Side-chain replacements in a minibinder against a Micromonospora Hint domain protein

This site asks a binder to cover exposed hydrophobic side chains on strands and loops while accommodating the charged and polar groups among them. The target is a Hedgehog/Intein (Hint) domain-containing protein from Micromonospora, possibly a single domain of it, and the binder has 89 residues. All structures and binding outcomes here are computed, and none is measured in an assay.

Target sequence: MARMLIVDSFTVPRVGVVITGRPELADIREGDALWLNQGELRHRVSVRAVHHLCARFIDSRVALAGVNTSLVLDGVPEGTELPGLWLSSE

Starting binder: GPLDKWKGVSISLKKGDVSADLKPDLTLVYTYKGKTNTVDLEDQKINSADEDSILLSVPAEDSNALFYIDKKNNSIRVFTDDGVFVKLV

Each mutant is compared with the parent sequence, the best design so far, and replacements carry forward only where stated. Residues belong to the binder unless assigned to the target.

(1) The first mutant has glutamate in place of loop residue Asn64, which touches target Leu53 and Cys54, and phenylalanine in place of Tyr68, which meets target Phe10 and Val12 from strand 7. It ranks lower. Phe68 keeps both partners, but Glu64 loses target Cys54, and the salt bridge from Lys45 to target Asp59 disappears. Either replacement could be responsible.

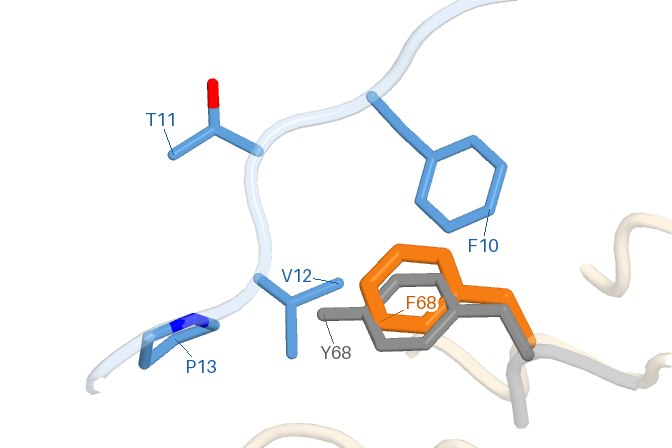
Phenylalanine (orange) in place of Tyr68 (gray), with target Phe10 and Val12 (blue). Only one of the repeated predictions is pictured each time, with dashes for its possible hydrogen bonds; the text follows the consensus of the predictions, so the two can differ.

(2) Strand 6 receives tyrosine in place of Ser57, which hydrogen-bonds to the backbone of target His52 and touches target Leu53. Predicted binding is reduced. Tyr57 retains only the leucine contact, and the Lys45 salt bridge is lost, suggesting that a small hydroxyl side chain fits better against this loop.

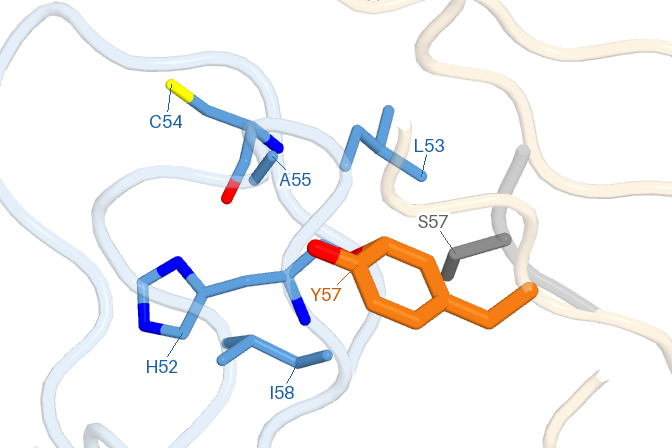
Tyrosine in place of Ser57, with target His52 and Leu53.

(3) Phenylalanine in place of Thr80 alters a strand 8 residue that grazes target Leu53 and Asn68. The mutant ranks higher and becomes the parent sequence. Contact remains marginal and does not explain the gain; the ring may improve packing within the binder.

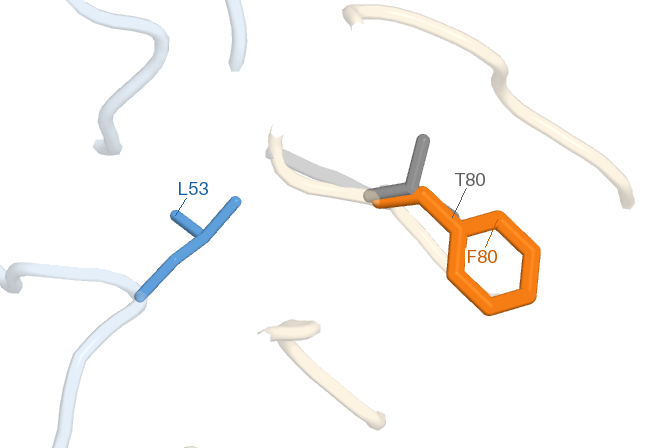
Phenylalanine in place of Thr80, with target Leu53.

(4) Asparagine in place of Asp82 removes a charge from a loop residue just within reach of target Asn68. Predicted binding is essentially unchanged, and aspartate stays. The contact is still faint, so the charge probably matters little.

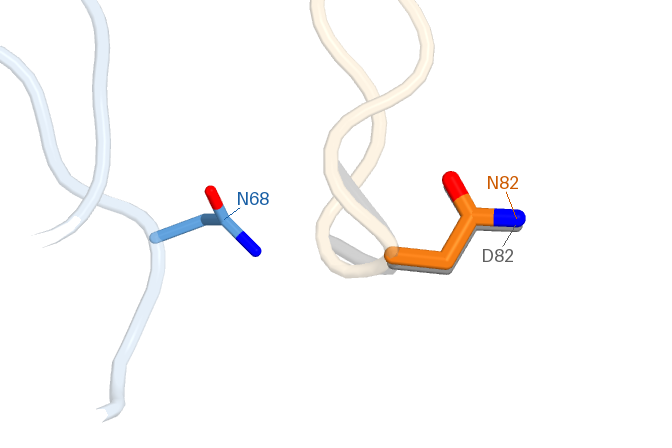
Asparagine in place of Asp82, with target Asn68.

(5) This mutant carries aspartate in place of Phe80, which lightly brushes target Leu53 and Asn68. It ranks far lower, and no reliable complex is obtained. A carboxylate may destabilize a strand position better suited to a hydrophobic group.

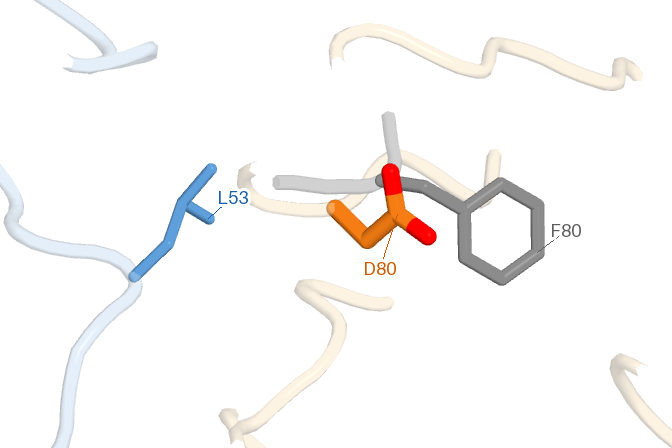
Aspartate in place of Phe80, with target Leu53.

(6) Isoleucine in place of Ala65, which grazes target Leu53 from strand 7, accompanies valine in place of Phe85, which rests on target Val7 and Asp8 from strand 9. The pair is computed to be strongly unfavorable. Val85 keeps both partners, but Ile65 makes no consistent contact, the binder shifts, and Ser57 loses its hydrogen bond. Bulk at position 65 is a possible cause, though not isolated here.

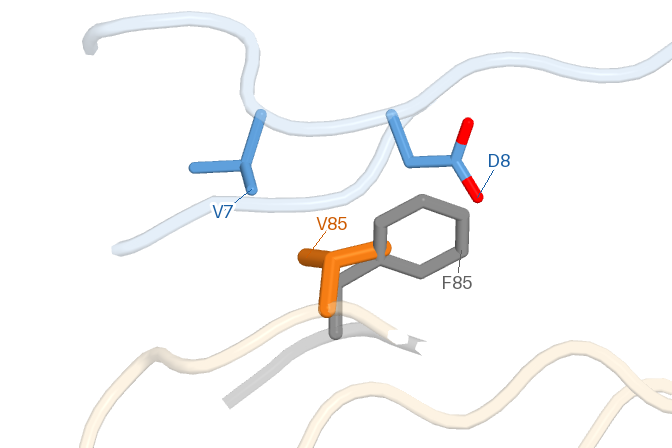
Valine in place of Phe85, with target Val7 and Asp8.

(7) Asparagine in place of Ser53, a strand 6 residue skimming target Pro13, comes with alanine in place of Phe85, the ring against target Val7 and Asp8. Predicted binding is improved, and both replacements carry forward. Asn53 now lies against the proline, while Ala85 touches only the aspartate. The ring appears dispensable, but neither replacement can be credited alone.

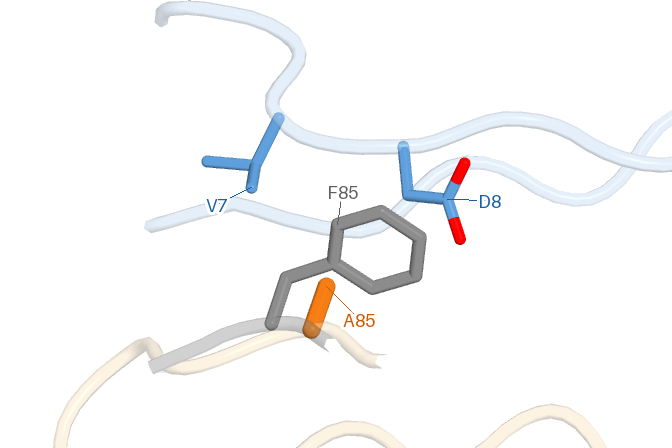
Alanine in place of Phe85, with target Val7 and Asp8.

(8) Leucine in place of Gly83 adds a side chain where strand 9 scarcely reaches target Val7 and Asn68. The mutant ranks far lower, although Leu83 contacts target Gly21, Arg22 and Asn68. The added contacts do not explain the loss; the backbone may need glycine's conformational freedom.

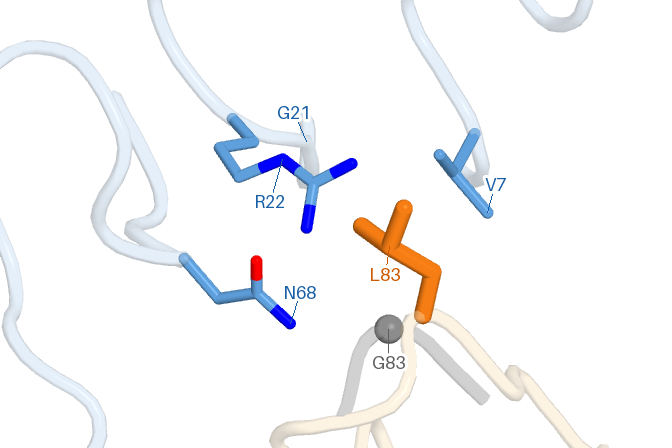
Leucine in place of Gly83, with target Gly21, Arg22 and Asn68.

(9) Glutamate in place of Tyr68 is combined with leucine in place of Phe79. The tyrosine covers target Phe10 and Val12, and the strand 8 phenylalanine spans target Thr20, Gly21, Leu53, Asn68 and Thr69. Predicted binding is greatly reduced, and the binder cannot be placed with confidence. Removing two rings while bringing charge to a hydrophobic patch probably undermines the interface.

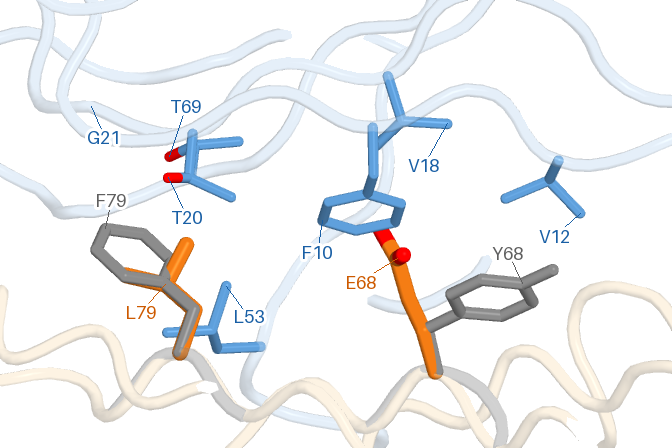
Glutamate in place of Tyr68 and leucine in place of Phe79, overlaid on the parent pose, with target Phe10, Val12, Thr20 and Leu53.

(10) Phenylalanine in place of Tyr68, beside target Phe10 and Val12, is paired with leucine in place of Asp82, at the fringe of target Asn68. The result is computed to be highly unfavorable. Both positions keep their contacts, leaving the cause unclear: the missing hydroxyl, a hydrophobic residue in the loop, or both may contribute.

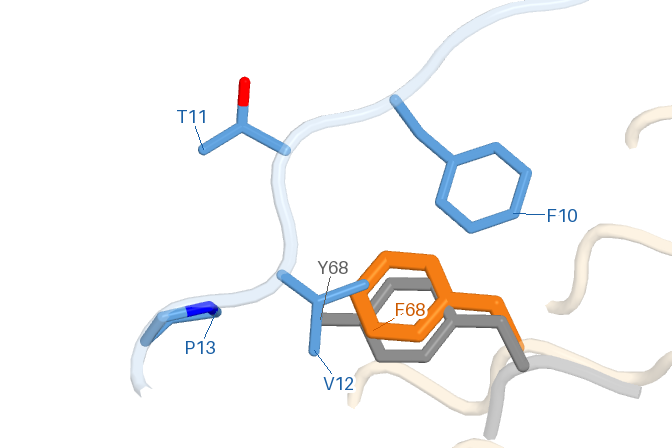
Phenylalanine in place of Tyr68, with target Phe10 through Pro13.

(11) Histidine in place of Leu55, on strand 6, joins glutamine in place of Tyr68. Both original residues touch target Phe10, and the tyrosine also reaches target Val12. This mutant ranks much lower. His55 contacts both target residues and Gln68 only the phenylalanine, but polar groups are probably poor partners for this nonpolar surface.

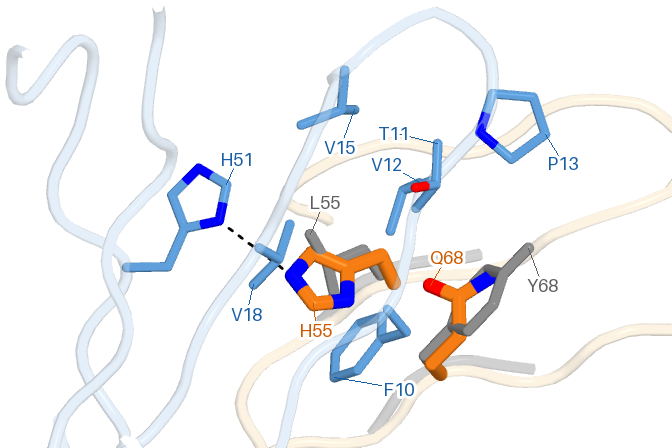
Histidine in place of Leu55 and glutamine in place of Tyr68, with target Phe10 and Val12.

(12) Threonine in place of Gly83 introduces a branched polar group where contact with target Val7 and Asn68 is minimal. Predicted binding is sharply reduced, despite a new hydrogen bond to that asparagine. Since leucine also fares poorly, the position seems to require glycine's size or flexibility.

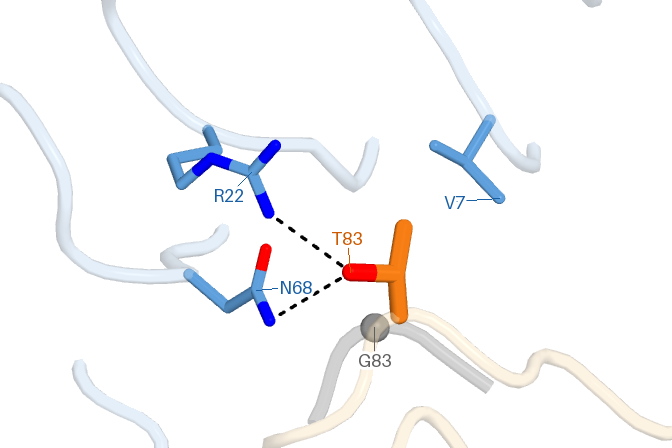
Threonine in place of Gly83, with target Val7, Arg22 and Asn68.

(13) The mutant has leucine in place of Pro59, a loop residue without a consistent target contact in this parent sequence, and leucine in place of Tyr68, which lies on target Phe10 and Val12. It ranks far lower. Leu59 grazes target Cys54 and Arg56, Leu68 keeps the tyrosine's partners, and Asn53 leaves target Pro13. Lost loop rigidity or lost aromatic packing could account for this.

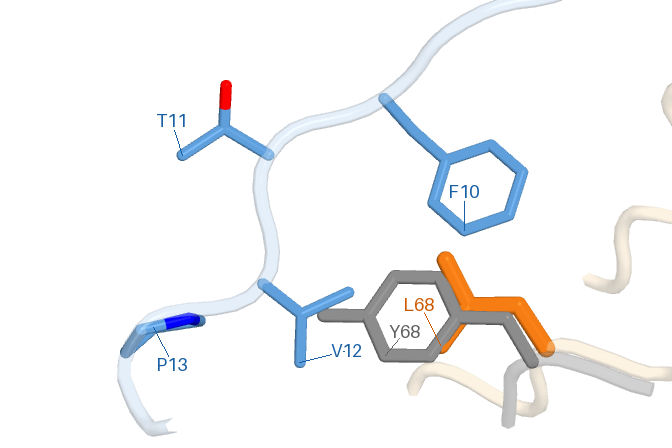
Leucine in place of Tyr68, with target Phe10, Val12 and Pro13.

(14) Strand 8 takes methionine in place of Arg77, which forms a salt bridge with target Asp8 and leans on target Phe10. The replacement is computed to be very unfavorable. Met77 still meets the ring, but the salt bridge is gone and the binder shifts, suggesting that the charge pair anchors it.

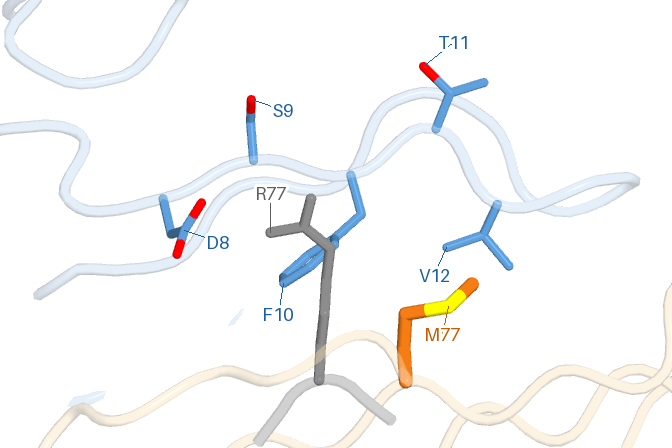
Methionine in place of Arg77, with target Asp8 and Phe10.

(15) Tyrosine in place of Leu66, which touches target Leu53 from strand 7, comes with serine in place of Phe79, which covers target Thr20, Gly21, Leu53, Asn68 and Thr69. The mutant ranks about level, and the parent sequence is retained. Ser79 makes little contact, whereas Tyr66 hydrogen-bonds to target His51 and packs against target His51, Leu53 and Ser70. The new ring may compensate for the one removed.

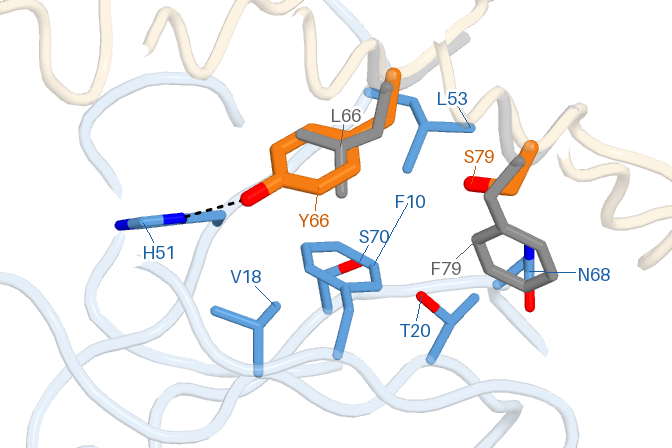
Tyrosine in place of Leu66 and serine in place of Phe79, with target Thr20, His51, Leu53 and Ser70.

(16) Glutamine in place of Arg77 puts a neutral amide where arginine engages target Asp8 and Phe10. Predicted binding is greatly reduced. Like methionine, glutamine keeps the ring contact without the salt bridge, so polarity alone appears unable to substitute for positive charge.

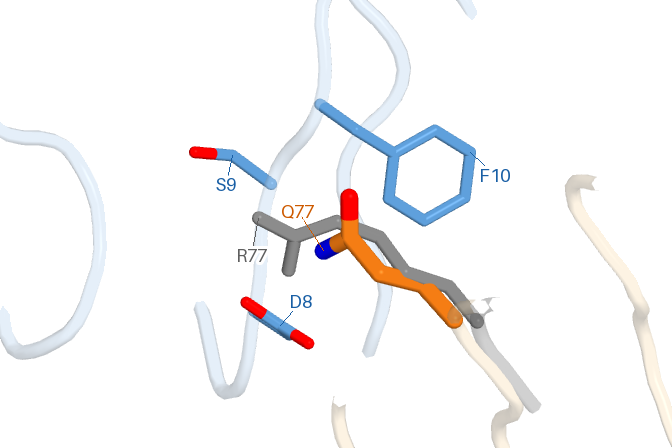
Glutamine in place of Arg77, with target Asp8 and Phe10.

(17) Tyrosine in place of Ala65 enlarges a residue that only brushes target Leu53. The mutant ranks much lower. Tyr65 gains no contact, while Ser57 loses target Leu53 and Asn64 loses target Cys54. Bulk here probably disturbs neighboring residues, consistent with the isoleucine-containing mutant.

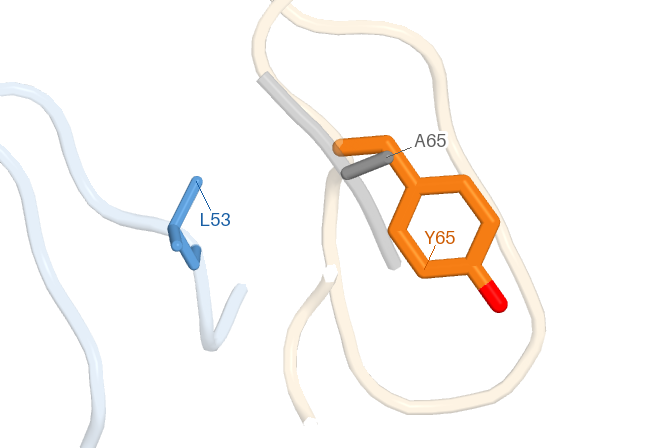
Tyrosine in place of Ala65, with target Leu53.

(18) Glutamate in place of Leu55 changes a side chain resting against target Phe10. This is computed to be strongly unfavorable, with no dependable bound arrangement. The likely cost is burying a charge against a hydrophobic surface.

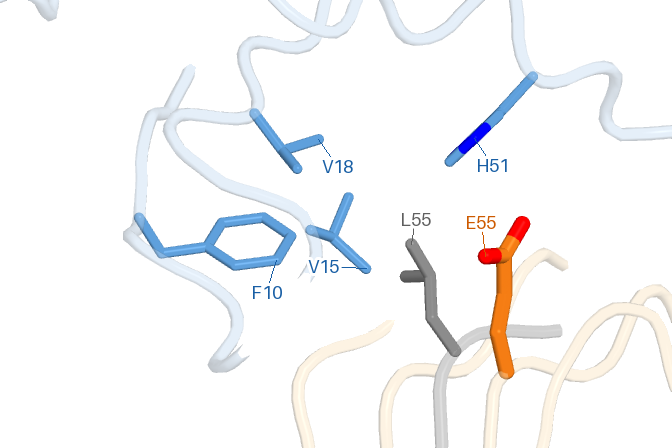
Glutamate in place of Leu55, with target Phe10, Val15 and Val18.

(19) Leucine in place of Ile54 alters a strand 6 residue with no regular target contact. Predicted binding is improved, and the replacement is kept. Leu54 also lacks such contact, so the interface offers no explanation; better packing within the binder is one possibility.

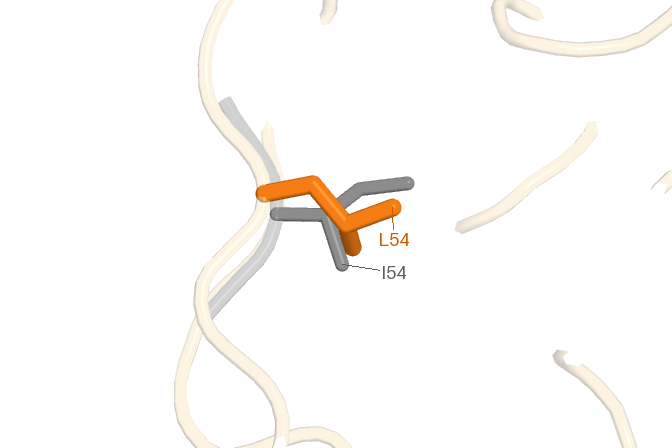
Leucine in place of Ile54, with no target residue near enough to show.

Mutant 19 is the best design overall and ranks far higher than the start, with a confidently predicted interface. It carries asparagine in place of Ser53, leucine in place of Ile54, phenylalanine in place of Thr80 and alanine in place of Phe85.

Final binder: GPLDKWKGVSISLKKGDVSADLKPDLTLVYTYKGKTNTVDLEDQKINSADEDNLLLSVPAEDSNALFYIDKKNNSIRVFFDDGVAVKLV

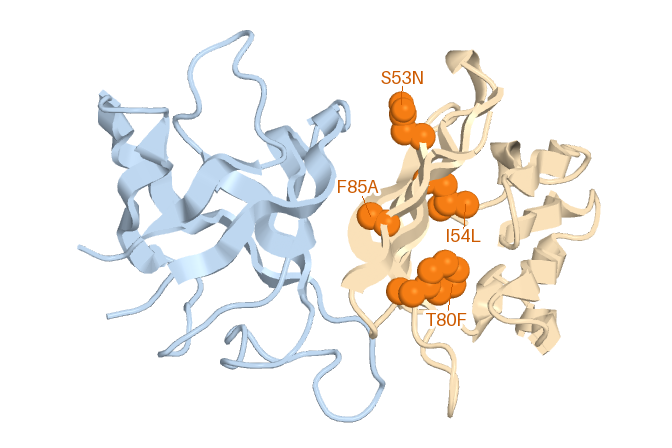
The final complex, with the target pale blue, the binder pale orange and side chains that differ from the start as orange spheres.

The predictions favor a binder that surrounds target Phe10 with a hydrophobic residue at position 55, tyrosine at 68 and arginine at 77, whose charge pairs with target Asp8. Around target Leu53 they favor Leu66 with Phe79, although tyrosine with serine ranks similarly, and a small hydrogen-bonding residue at 57. In the final model, Lys45 adds a salt bridge to target Asp59, and Asp81 a backbone hydrogen bond to target Asn68.

Positions with little target contact also matter: the predictions prefer Leu54, Phe80, and Asn53 together with Ala85. They disfavor negative charge at 55 or 80, neutral residues at 77, bulk at 57 or 65, and both side chains tried in place of Gly83. Every mutant lacking Tyr68 ranks lower, but each carries a second replacement, so the preference for tyrosine is less certain.